Biochemist: The target is spore-associated protein A from Xanthomonas, and the binder is a nanobody. Where do they meet?

Target: MLFGLFGLAHAGAARADGCGGNLIDQKPVSIAGERVGELQLYYNSGNGKNCAVFAHLGSTRGKPLVTSVEVYVCKPNRTNCGVWQWDPWWDRDDGTYAYQAGPVRIDGRDKCVQAMGYLDYKGQTGVAVSGVHCR

Starting nanobody: EVQLVESGGGQVETGGSLRLSCQASGSISDGELHAWFRQRPGKEREFVATIKGAKGRTTYGSSVKGRFTISRDNAKSTVYLQMNSLKPEDTAVYYCYANRLRFFSWGQGTQVTVSS

This is the structural model for those sequences.
């Protein structure tokens, strides 16, 4: 069993517990001056899926903290994901986790997608949102 | 099906103040996360502030801490962003965000323009 992708080392490519594909966006969060988490967004050209995780970093690794990640499709006819979505084109993972939330996945072929995540630590909520990535 | 509608944007001089409102079409819950983000010209959307949980835990981006205040009024289903000591670099489209159990929602944004 692999908790988190070890952020620091490559696991075997065939493992299903992490994101496949290439990293396409990375958004760190800091709390009290420390980089404590990071939203990561991937695209796998082999299966056309986007995949996201929110990884704990630094002092938060190994601490059970409220952590959340989601990935979603933008509405048609726009480049901005700030508009309410009406369809089931999103995936989300919320819980109390020691190393990461996710992976979460969505079909990204011919779509624009965005990811978001957060963690609670030291009485604060660190929040990140990715750019919009279109195929 | 909850819709979020931002209002209160406009033009203001450096040093001025604005209060943004984000009204939800349905009830808001103390257990949910509500946030403001902004997108400055030519930049990616960035975190501004969040309010979360029954006790209203707040967190601010470093560029706005001490100048901006997020709050909520559950009776009006509204989340606010009070923006003081505005600077030209605060010019952006401001977006409201809500994360609920079975869905999330973004507002369509409200423009804030801070002139020199």

Structural biologist: On a face of strands and adjoining loops, mixing hydrophobic and charged side chains. Every structure and outcome here is computed rather than measured. Numbering runs sequentially along each chain, without an antibody scheme. Each variant is compared with the parent, the best design so far.

Biochemist: Binder R57, in CDR2, forms a salt bridge with target D120 and contacts G123 and Q124. What does R57V do?

Structural biologist: It ranks about level, so the parent stays. Valine loses the bridge and only grazes G123 and Q124, suggesting that this bridge is dispensable here.

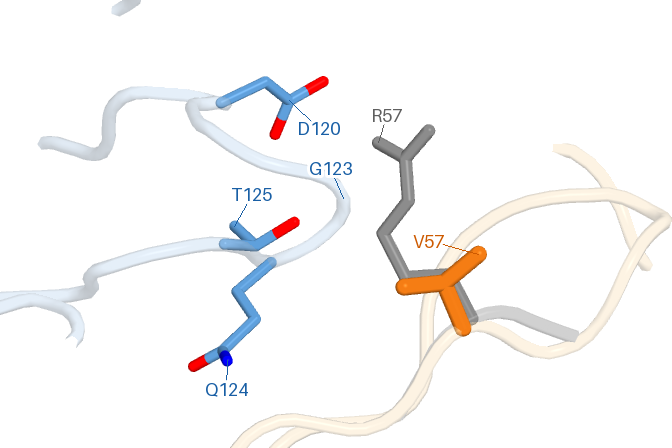
R57V near target D120, G123 and Q124, with the old side chain gray, the new one orange and target residues blue. Here and below, any dashes link polar atoms that lie close in one sampled model; some don't hold up in repeat predictions, and the text doesn't count them.

Biochemist: In CDR1, L33 rests against target Y118. What about L33F?

Structural biologist: The ranking hardly moves, and leucine stays. Phenylalanine also reaches target M116 and V127, without evident benefit.

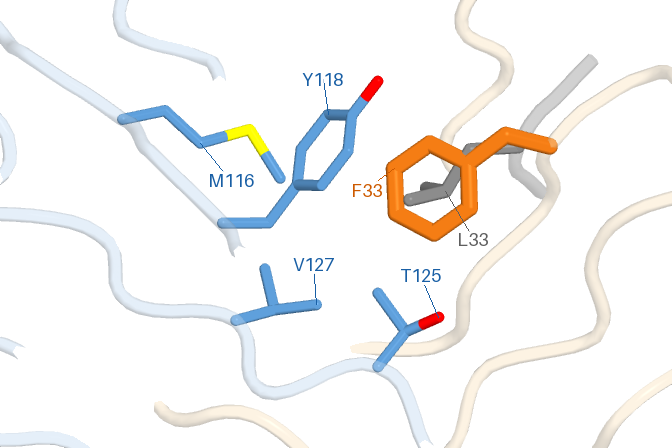
L33F beside target M116, Y118 and V127.

Biochemist: Take L101R, R102K and F103W together in CDR3. The L101 backbone hydrogen-bonds to target R92, R102 skims W90 and R92, and F103 skims R92.

Structural biologist: This variant ranks higher and becomes the parent. K102 lies against target W86, while R101 and W103 lightly contact W90 and R92. Lysine against an aromatic ring may help, but no single change can take the credit.

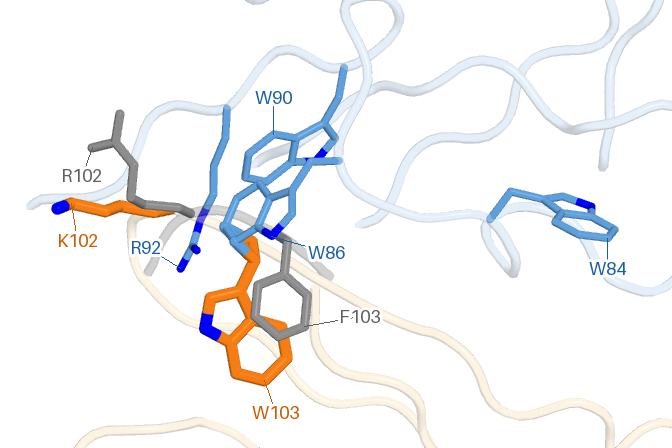
R102K and F103W near target W86, W90 and R92.

Biochemist: Y97, also in CDR3, hydrogen-bonds to target E70 and leans on M116. How does Y97S fare?

Structural biologist: It comes out behind in the prediction. Serine makes no steady contact, and binder F104 trades target W90 for M116. Serine is probably too short to replace tyrosine's ring and distant hydroxyl.

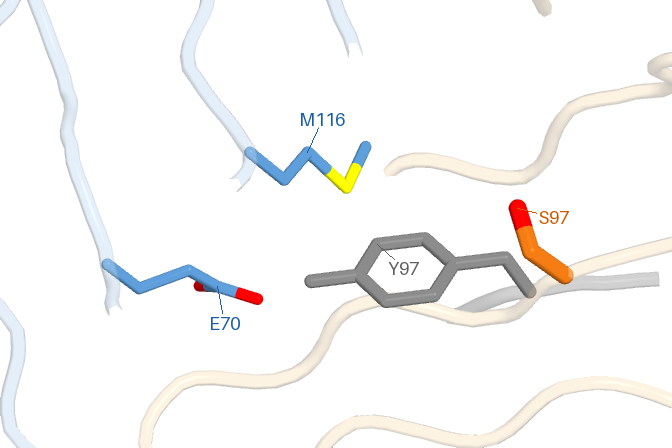
Y97S with target E70 and M116.

Biochemist: And R100Y, where the binder's backbone hydrogen-bonds to target R92?

Structural biologist: Essentially a tie, so arginine stays. Tyrosine has no persistent target contact, which suggests that bond contributes little.

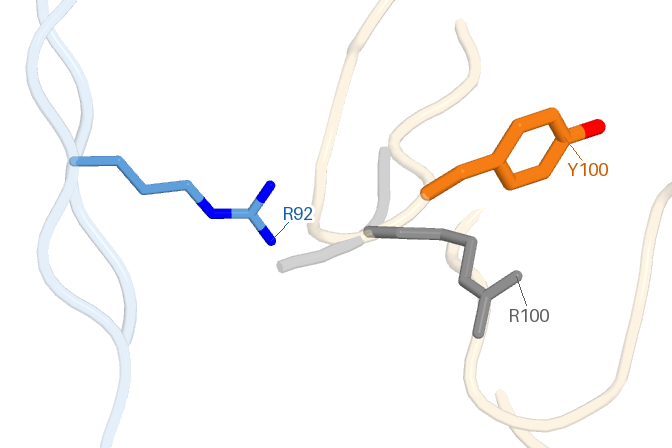
R100Y near target R92.

Biochemist: CDR2's T59 sits against target Q124 and T125, hydrogen-bonding to the T125 backbone. What happens with T59K?

Structural biologist: It ranks lower. Lysine bonds to the target's S30 backbone instead and contacts I31, Q124 and G126. The short threonine seems better suited to holding the strand at T125.

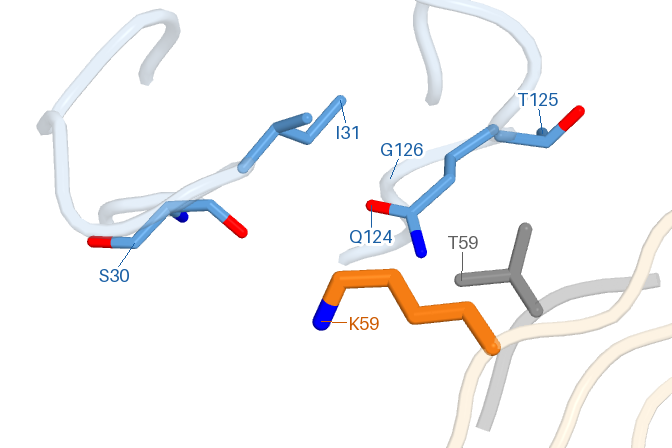
T59K among target S30, I31, Q124, T125 and G126.

Biochemist: K52, in the same loop, forms a salt bridge with target D120 and lies along Y118 and T125. What about K52H?

Structural biologist: The parent stays ahead. Histidine still contacts Y118 and hydrogen-bonds to D120 and T125, but the salt bridge is gone. A mostly neutral ring is probably a poorer partner for aspartate.

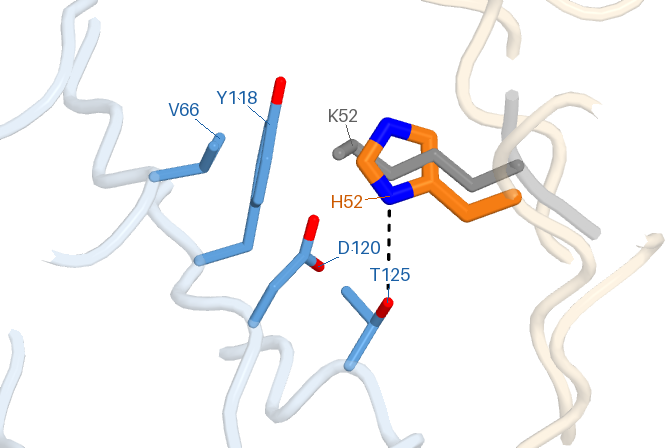
K52H beside target Y118, D120 and T125.

Biochemist: Binder K102 rests on target W86. How does K102F compare?

Structural biologist: It ranks about the same and is not kept. Phenylalanine leaves W86 and brushes Q85, W90 and R92, while binder E1 gains a salt bridge with target K75. The W86 contact therefore looks replaceable.

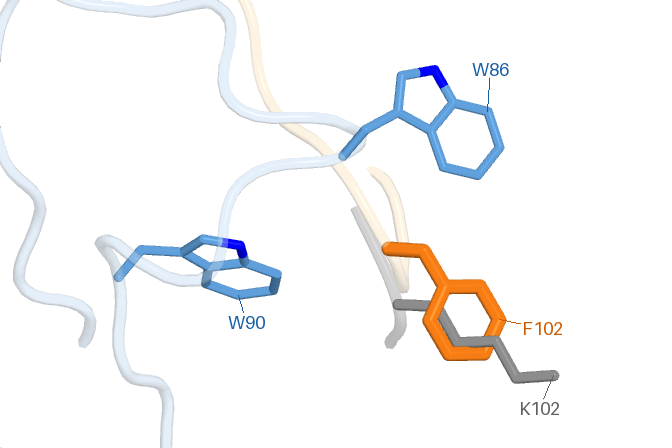
K102F near target W86 and W90.

Biochemist: Binder L33 still contacts target Y118. What does L33F do on the present parent?

Structural biologist: It comes out ahead in the prediction and is carried forward. F33 meets Y118 and V127. Binder E44 gains packing against target G131, and binder N99 against R92, though K52 and R57 lose some. The same change was neutral earlier, so its value apparently depends on the altered CDR3.

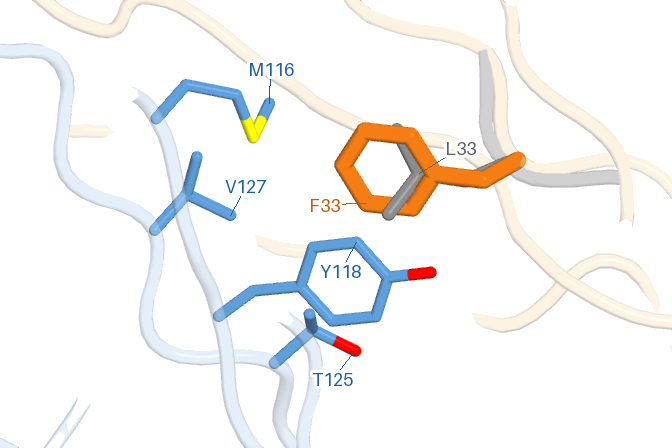
L33F with target M116, Y118, T125 and V127.

Biochemist: Binder W103 only grazes target R92. What about W103Y?

Structural biologist: It ranks far lower. Tyrosine settles against target Q85, and although contacts form elsewhere, the new E44 and N99 packing disappears. Tryptophan's direct contacts don't explain so large an effect; it may support the loop's shape.

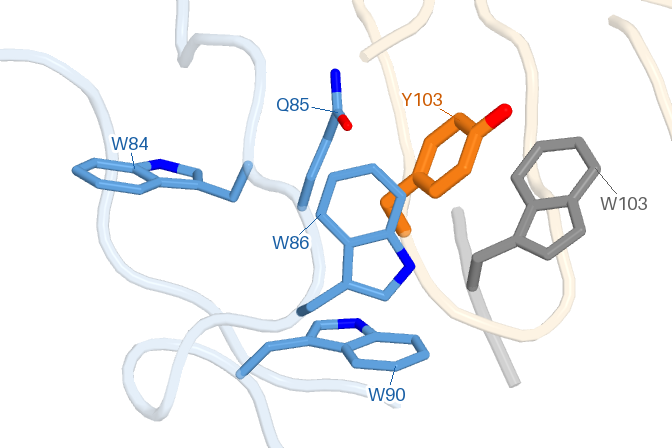
W103Y near target W84, Q85, W86 and W90.

Biochemist: S105, in CDR3, lightly contacts target G82. And S105K?

Structural biologist: That variant ranks higher and is the new parent. Lysine merely brushes target Q85, so the contacts leave the gain unexplained.

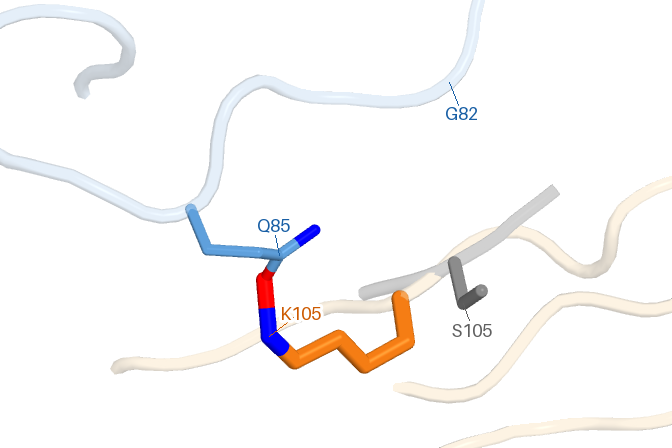
S105K beside target G82 and Q85.

Biochemist: Back at binder W103, with its glancing contact to target R92, what does W103S do?

Structural biologist: It falls far behind in the prediction. Serine skims W90 and R92, while binder E44, Y97 and N99 lose packing. As with tyrosine, this suggests that the large indole helps organize the surrounding interface.

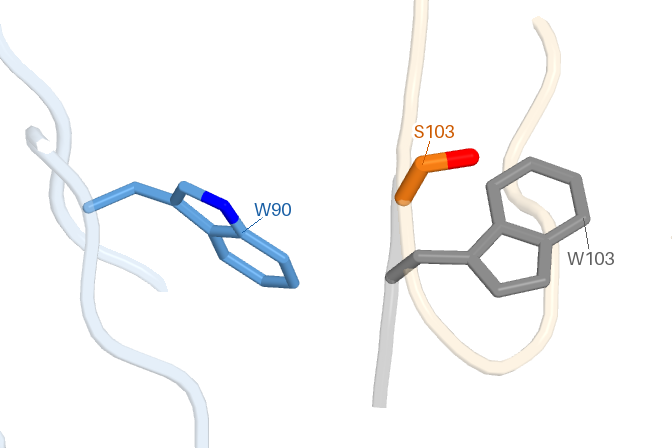
W103S near target W90.

Biochemist: Consider K52T, R57K and Y97H together. Binder K52 and R57 both pair with target D120, and Y97 contacts E70 and M116.

Structural biologist: The combination ranks far lower. K57 keeps its salt bridge, and H97 keeps the E70 hydrogen bond and M116 contact, but T52 only grazes T125. Losing the K52 bridge is a plausible cause, consistent with K52H, though this variant doesn't isolate it.

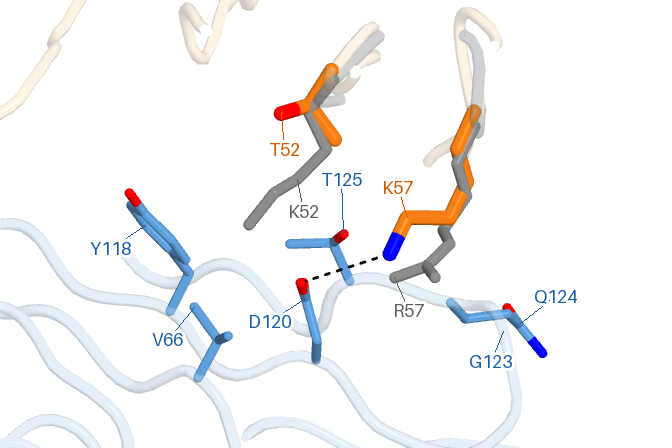
R57K and K52T around target D120, G123 and T125.

Biochemist: What about F33W, N99Y and F104D? Binder F33 contacts target Y118, N99 hydrogen-bonds to R92 and Y118, and F104 nestles among E70, Y72, V83 and W90.

Structural biologist: They come out far behind in the prediction. The binder can't be placed reliably, so its new contacts are unknown. Aspartate near target E70 could be repelled, and the larger rings could crowd the interface, but both are conjecture.

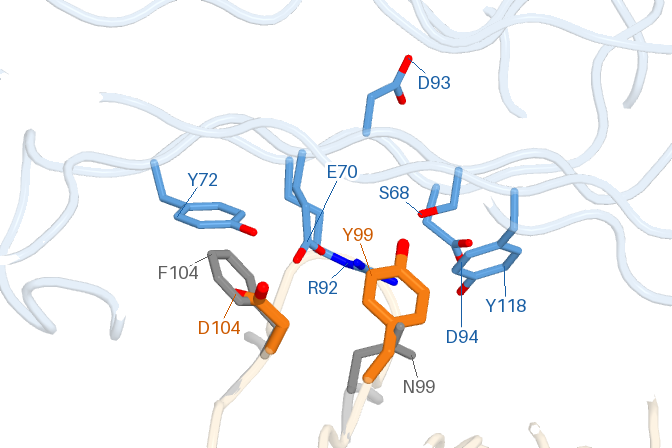
F104D and N99Y laid onto the parent's pose, near target E70, Y72, R92 and Y118.

Biochemist: With binder F33 against target Y118, how does F33I alone do?

Structural biologist: Far lower in the ranking. Isoleucine still contacts Y118, but binder E44, Y97 and N99 lose packing. A flat phenyl ring may seat this parent better than a branched aliphatic chain.

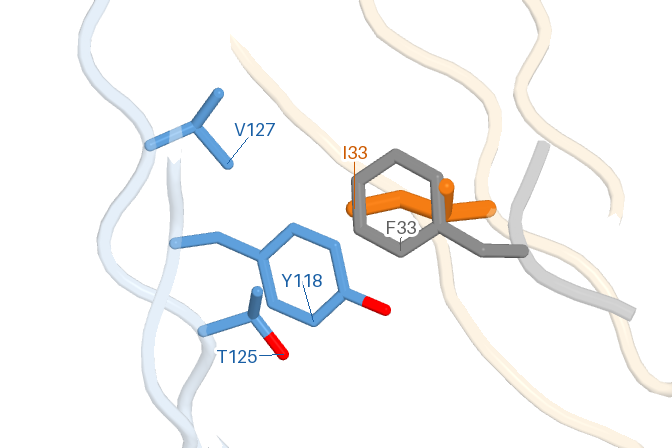
F33I beside target Y118, T125 and V127.

Biochemist: Binder K105 just reaches target Q85. What happens with K105N?

Structural biologist: It ranks lower. Asparagine brushes target G82 and V83, and binder F37 loses contact with M116. Lysine outranks both small neutral residues, so its length or charge may matter, although no acidic partner is evident.

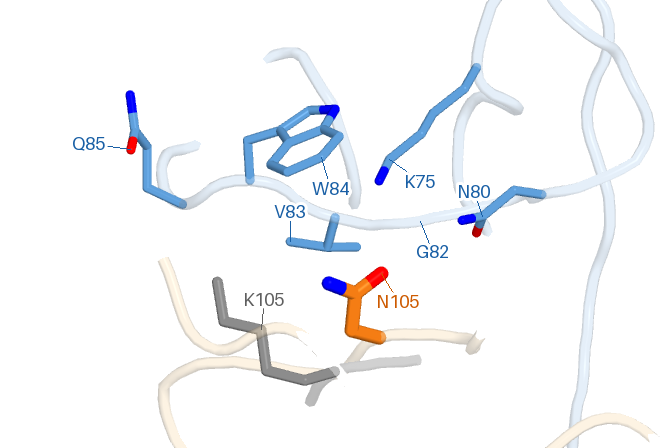
K105N near target G82, V83 and Q85.

Biochemist: And F104I, where the binder's ring sits among target E70, Y72, V83 and W90?

Structural biologist: The prediction puts it far behind. Isoleucine keeps E70, Y72 and V83 and adds a backbone hydrogen bond to V83, but loses W90. Binder F37, E44 and Y97 also lose packing. This aromatic patch probably needs the ring's reach and shape.

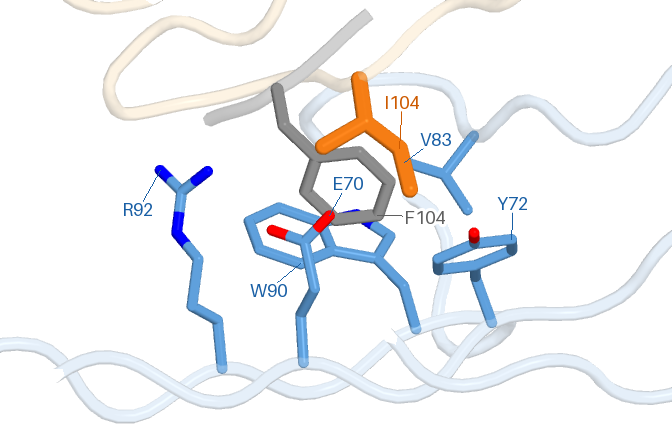
F104I among target E70, Y72, V83 and W90.

Biochemist: Which design is best overall?

Structural biologist: The one carrying L33F, L101R, R102K, F103W and S105K. It ranks far higher than the start, with a confidently predicted interface.

Its sequence: EVQLVESGGGQVETGGSLRLSCQASGSISDGEFHAWFRQRPGKEREFVATIKGAKGRTTYGSSVKGRFTISRDNAKSTVYLQMNSLKPEDTAVYYCYANRRKWFKWGQGTQVTVSS

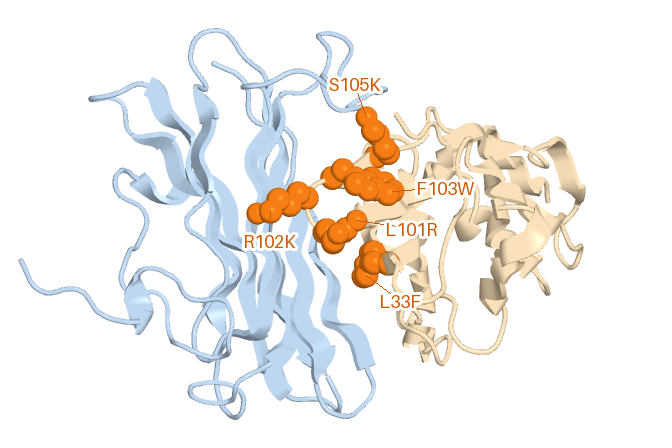
The final complex, with the target pale blue, the binder pale orange and side chains that differ from the start as orange spheres.

Biochemist: So what does this target want from a binder?

Structural biologist: The predictions favor aromatic side chains across its strands: binder F33 against target Y118, Y97 reaching E70 and M116, and F104 against Y72, V83 and W90. In CDR2 they favor a positive K52 paired with target D120, and a short, polar T59 bonding to the T125 backbone. Binder framework residues F37, F47 and W106 cover target M116, V127, V129 and Y72, though no variant tests them.

They also favor tryptophan at binder position 103 and lysine at 105, despite little direct contact. Positions 57, 100 and 102 tolerate the single changes tried. They disfavor giving up the rings at 33, 97 and 104, shrinking W103, putting a long lysine at 59, and removing the charge at 52 or 105.